# Fitting a minibinder to a Thiolapillus sulfotransferase domain

A surface that mixes oily and polar groups poses a chemical problem: a binder must cover the nonpolar parts without stranding charges or hydrogen-bonding groups away from water. This site, on a sulfotransferase domain-containing protein from Thiolapillus sp., combined aromatic and aliphatic side chains with amides, acids and bases. The 64-residue minibinder approached it with two helices and a loop.

Target sequence: MDSKSPKGILVTGAPRSGTSWVGRMLSLASDTNYLHEPLNNQFAVKTFHEEPFPYWFMYLSKDNQDAYLKKISRMIGLQPGPRISKKGKQIPVIKDPIAVFSSEWLANTYDLDVVFLVRHPGAVIKSILTLEWNTKPKIFFRQRPLMDAYLSEYEAELREYQNLDNKLAQAALMWKMIYHAAHIFQERNPNWIFMRHEDLCGDPVEKFSTIFSNIGLDFTEQIGQDIMDYSSSSNPVQPANHWDIRRNSRSNIDAWHNYFSRDQISEIRALVEPISSHYYQDNEWPLA

Starting binder sequence: MSEFEKLKKNFKKFLEMIVDGNYYSKAQRKLAREGLKQLEKVKNEKELDKLIDDFFKELDKLNG

Modelled complex:
Amino acid sequence: MDSKSPKGILVTGAPRSGTSWVGRMLSLASDTNYLHEPLNNQFAVKTFHEEPFPYWFMYLSKDNQDAYLKKISRMIGLQPGPRISKKGKQIPVIKDPIAVFSSEWLANTYDLDVVFLVRHPGAVIKSILTLEWNTKPKIFFRQRPLMDAYLSEYEAELREYQNLDNKLAQAALMWKMIYHAAHIFQERNPNWIFMRHEDLCGDPVEKFSTIFSNIGLDFTEQIGQDIMDYSSSSNPVQPANHWDIRRNSRSNIDAWHNYFSRDQISEIRALVEPISSHYYQDNEWPLA
Amino acid sequence: MSEFEKLKKNFKKFLEMIVDGNYYSKAQRKLAREGLKQLEKVKNEKELDKLIDDFFKELDKLNG
């Protein structure tokens, strides 16, 4: 009886990297409680009538936590400190891409397991441009503690692109800043689960089964079926075998290849290197 | 500061962050700019509650 006792779980990563999908799939486990983006100011204001956090991508540390600790604890329903399994207690599944730079603070303060999603910068940038999101670099350099902790070497680059009419580059820099910090988190936290969206889409039942096991959630036969059905519903073909699902999922993963010109793909890669090389090999970029 | 003034201040700050921030579509940012104009005209708690309720209904419709 050496199964891992489940702790609270943080599901994070860049926006548009599959955190909602992962959060929903983990919440299929019995005794879980799905918590939607508590560091997203929409919910702080809408649900709790709280003052919004002063920054998007809020960076929390021991230096600033006193102003936020009680508010965050109340919003997520957790007390600071080590988690002790108690009969009848629900396991929080906190899905929050806005909290990405606060991942270590959340995990350490509330004793959370972390599932950190990575998605190819081409796919993330395509999604951002299609949604017409504003991704101005000032969201980073206005937050001095974040800059000092992780991003100071990029300050000149961020300021250069702030006022340029280049939304592709600005979205690429957003990806770069997130995954520069994420790589540091990964090196510091070998027990965190870093999962590429593309790998998860390629074999969702197997990958989720492994994630469930690593974080101590029961992976029942019904959960496996539900995950399979959810993956199939995003695909117009309803194949009888696992191979067909993986192929169609791979086609959707690669859709950004045709969205960008060769010059745009080269520009994206130049902007996100060397950070992208931590997660994606040369053969995972379209040929120039 | 009264509860009305506190809520109005917090909602204004939230709308400003949508206009300036990431994670929101062009349509959602436009909705927030209109919300800021409407918020300037709000004089009491009843009007504020209606504006907030209407805003989040429209924002949710735009979340896709």

All structures and binding effects described here came from a structure prediction model, not from experiments. Each step edited the parent sequence, meaning the best binder up to that point, and was compared with it.

## Helices 3 and 2

Step 1, F56Y in binder helix 3, was inferior by the score. The phenylalanine had rested against target Q42 and K46. Tyrosine kept both contacts and added a hydrogen bond to the backbone of Q42, which perhaps did not repay the cost of taking its hydroxyl out of water.

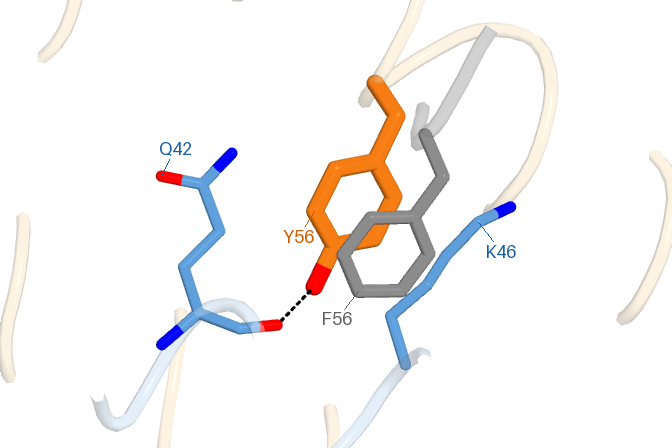
Binder edit F56Y beside target Q42 and K46, with the old side chain gray, the new one orange and target residues blue. These views use one predicted model apiece and draw its polar contacts as dashes; only those that persist from model to model count as bonds in the text.

In step 2, R29Q in helix 2 left the score essentially unchanged, so the parent sequence stayed. Arginine had only grazed target E132 and N134, and glutamine grazed N134 alone. A charge this peripheral probably contributed little.

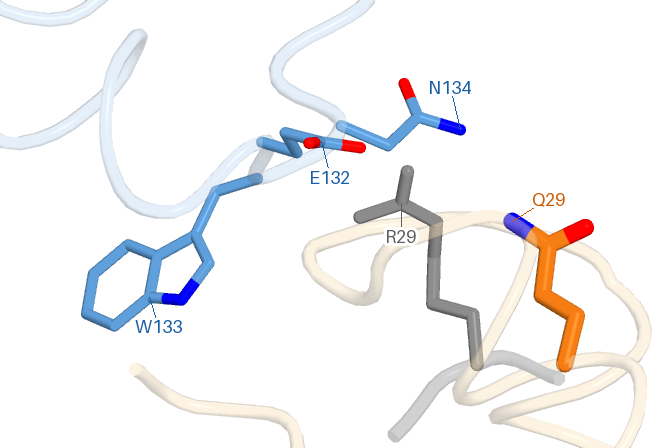
R29Q near target E132, W133 and N134.

## The binder loop and its flanking helices

Step 3 introduced N22F in the loop and was superior by the score. Asparagine had touched target T135 and I139; phenylalanine kept these and also reached W56, F57 and M174. Binder G21 gained a backbone hydrogen bond to target N134. The ring probably filled a largely nonpolar pocket that suited a small amide poorly. N22F entered the parent sequence.

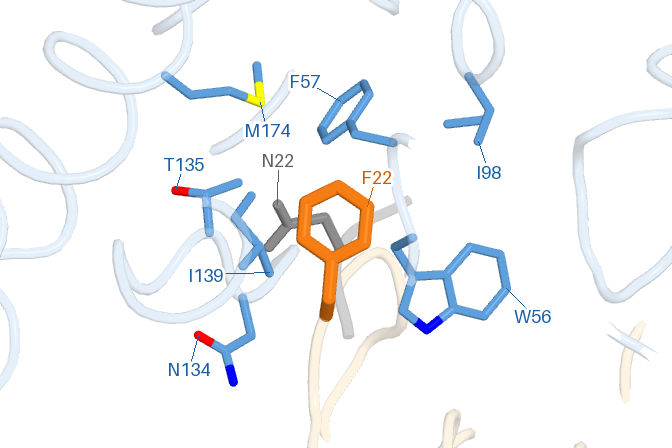
N22F among target W56, F57, I98, N134, T135, I139 and M174.

Step 4 combined F22L in the loop with L59Y in helix 3, and the pair was far inferior by the score. Binder F22 had occupied the pocket and L59 had lain against target Q42, but the model could not place the edited binder reliably. There were no trustworthy new contacts to interpret, and either edit or both could have been responsible.

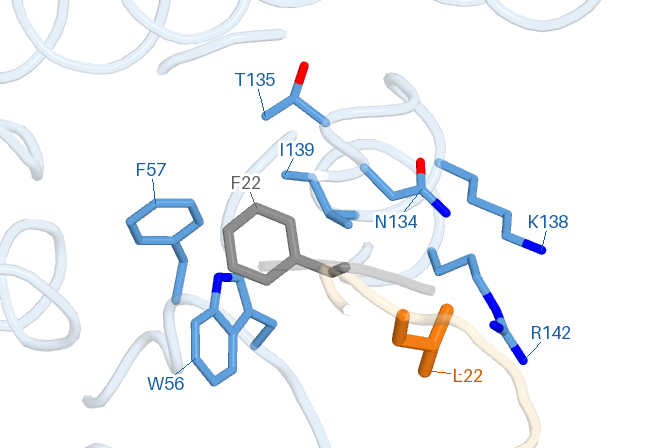
F22L with target W56, F57, N134, T135, K138, I139 and R142.

By the score, F14S in helix 1 was inferior in step 5. The phenylalanine had covered target N41, Q42, V45 and W56, whereas serine reached only V45. The binder loop also lost backbone hydrogen bonds to target W133 and N134, although new contacts formed elsewhere. Serine was probably too small and polar to cover this patch.

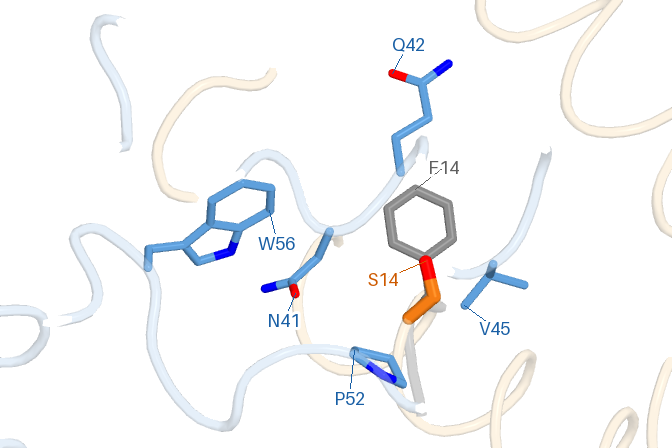
F14S facing target N41, Q42, V45, P52 and W56.

Step 6, Y24E in the loop, also proved inferior by the score. Tyrosine had leaned on target W56 and hydrogen-bonded to Q42; glutamate retained only the W56 contact, and nearby backbone hydrogen bonds rearranged. A carboxylate was likely a poor substitute for a ring beside the tryptophan.

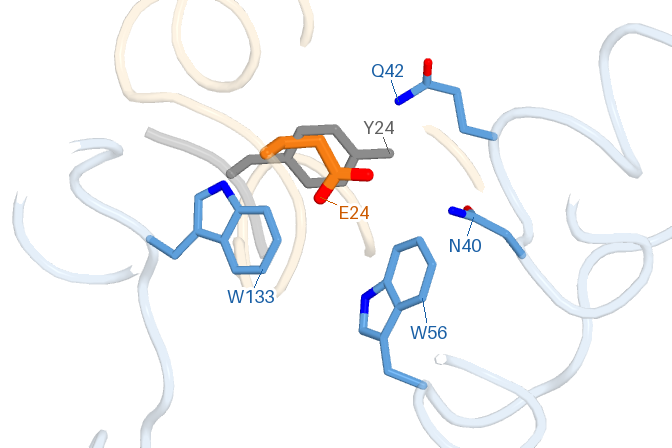
Y24E near target N40, Q42, W56 and W133.

With L59E in helix 3, step 7 came out far inferior by the score. Leucine's nonpolar contact with target Q42 became a hydrogen bond, while binder F56 lost touch with Q42 and binder N10 with target P52. The glutamate may have disturbed how the helices sat, or paid a desolvation cost that a bond to a neutral amide could not recover.

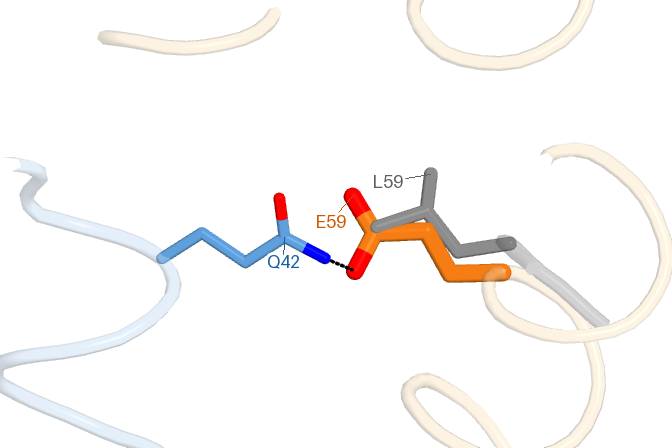
L59E beside target Q42.

Step 8, Y23L in the loop, was about level by the score and was not retained. Leucine gave up tyrosine's contact with target I98 but still lay against W133 and kept the backbone hydrogen bonds to W133 and N134. This suggested that the aromatic ring was dispensable here.

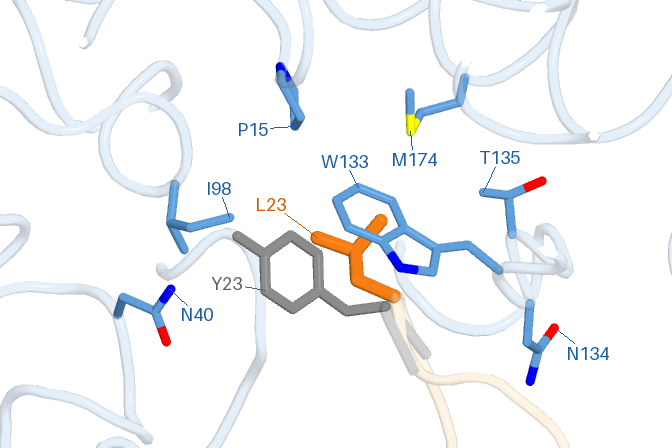
Y23L among target P15, N40, I98, W133, N134, T135 and M174.

F11D in helix 1 made step 9 far inferior by the score. Old and new side chains alike only brushed target V45, so the contacts did not explain the result. One possibility was that F11 supported the binder's own hydrophobic core, where aspartate would be disruptive.

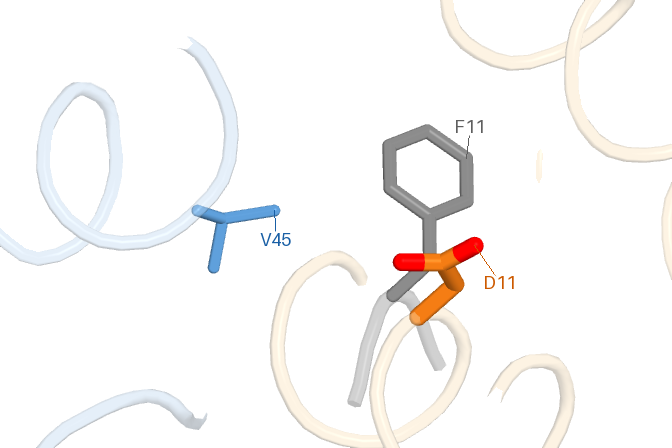
F11D near target V45.

In step 10, D60Y in helix 3 was inferior by the score. Aspartate had formed a salt bridge with target K46. Tyrosine lay along that lysine and hydrogen-bonded to it and to Q42, while binder F56 lost its Q42 contact. Neutral hydrogen bonds apparently did not make up for these losses, even with binder F22 touching more of the target.

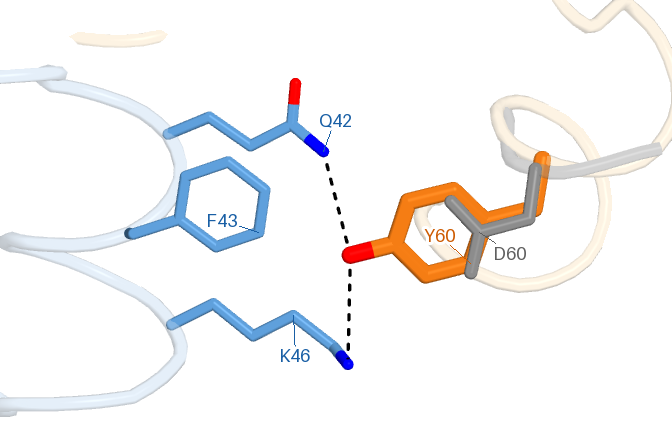
D60Y with target Q42, F43 and K46.

Step 11 paired F14L in helix 1 with Y24F in the loop, a combination superior by the score. Binder L14 still covered target N41, Q42 and V45, though not W56. Binder F24 stayed against target W56, replaced the hydrogen bond to Q42 with a nonpolar contact, and took over from binder Y23 a backbone hydrogen bond to N134. Both positions kept nonpolar bulk, which may explain the contrast with serine and glutamate. Neither edit could be credited alone, and both joined the parent sequence.

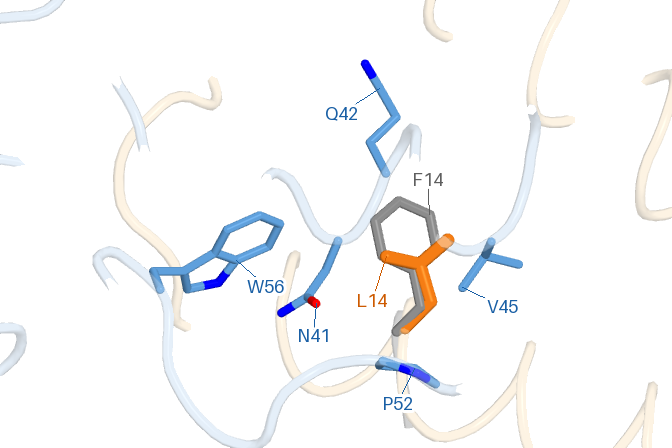
F14L facing target N41, Q42, V45, P52 and W56.

Two loop edits, F22W and S25F, together left step 12 inferior by the score. Tryptophan kept phenylalanine's contacts, added target P15, I128, N134 and T135, and hydrogen-bonded to the N134 backbone. Binder F25 settled against target L131 and W133, which serine had merely skimmed, while binder F56 lost its contact with target Q42. The extra bulk may have crowded the loop, but the effects of the two edits could not be separated.

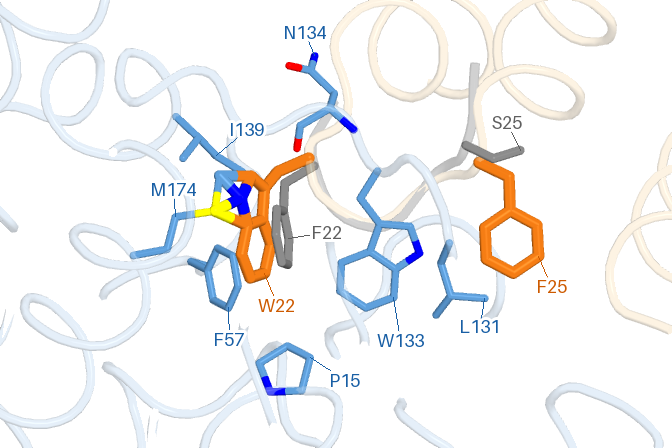
F22W and S25F among target P15, F57, L131, W133, N134, I139 and M174.

## Along target E51 and P52

N10H in helix 1 made no real difference to the score in step 13 and was not kept. Histidine sat against target E51 and P52 just as asparagine had, so the two polar side chains seemed interchangeable.

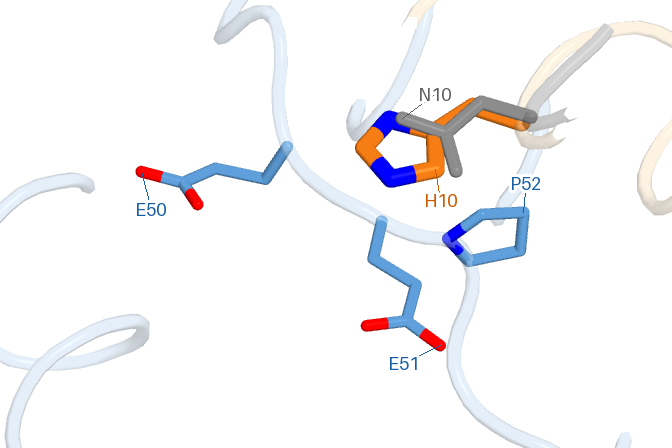
N10H beside target E50, E51 and P52.

## Around target W133

Step 14, Y23W in the loop, roughly tied with the parent sequence by the score and did not replace it. Tyrosine had by now been touching target P15, I98 and W133 and hydrogen-bonding to E37. Tryptophan traded P15 and E37 for N40, W56 and a backbone hydrogen bond to W133, apparently an even exchange.

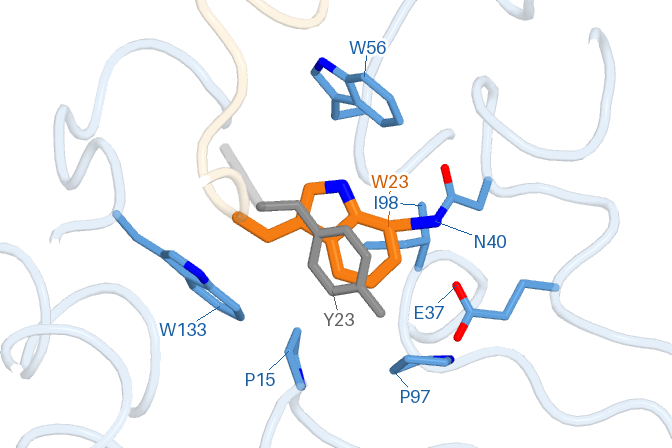
Y23W among target P15, E37, N40, W56, P97, I98 and W133.

Step 15 applied Y23L to the parent sequence that now carried L14 and F24, and it was superior by the score. Leucine shed tyrosine's contacts with target P15, I98 and E37, stayed against W133, and restored this position's backbone hydrogen bond to N134. Binder L14 and F22 both regained contact with target W56. The edit was kept. In step 8 that backbone bond and both W56 contacts had already been present, which may explain why the same edit had been neutral there.

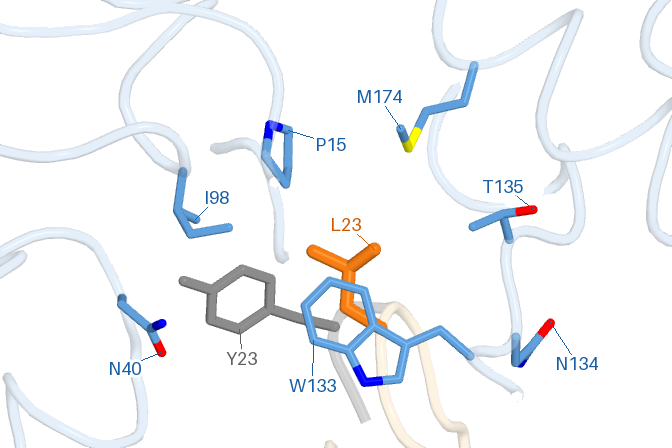
Y23L with target P15, N40, I98, W133, N134, T135 and M174.

## What the predictions favored at this site

The best design carried F14L, N22F, Y23L and Y24F. It was far superior to the start by the score, and its interface was predicted with confidence.

Final binder sequence: MSEFEKLKKNFKKLLEMIVDGFLFSKAQRKLAREGLKQLEKVKNEKELDKLIDDFFKELDKLNG

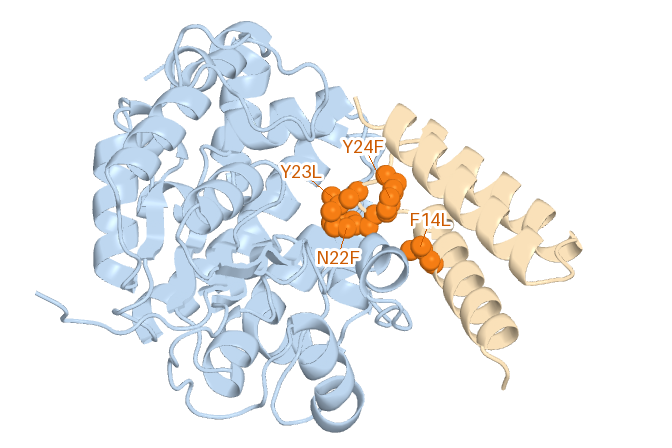
The final complex, with the target pale blue, the binder pale orange and side chains that differ from the start as orange spheres.

The predictions favored a nonpolar binder loop held by backbone hydrogen bonds to target N134. Phenylalanine suited binder position 22, in the pocket of target W56, F57, T135, I139 and M174. Leucine suited position 23 against target W133, depending on its neighbors. Positions 14 and 24 favored nonpolar bulk near target Q42 and W56, with leucine and phenylalanine the best pair tried. Binder M17 against target Y55 and W56, and D20 paired with target K138 and R142, also carried the modelled interface but were never varied.

Binder positions 10 and 29 tolerated the polar swaps tried, while F11, F56, L59 and D60 were best left alone. The predictions argued against acids at 11, 24 and 59, serine at 14, and enlarging 22 and 25 together. They also disfavored giving up a nonpolar side chain's character or a salt bridge in helix 3 merely to add a hydrogen bond.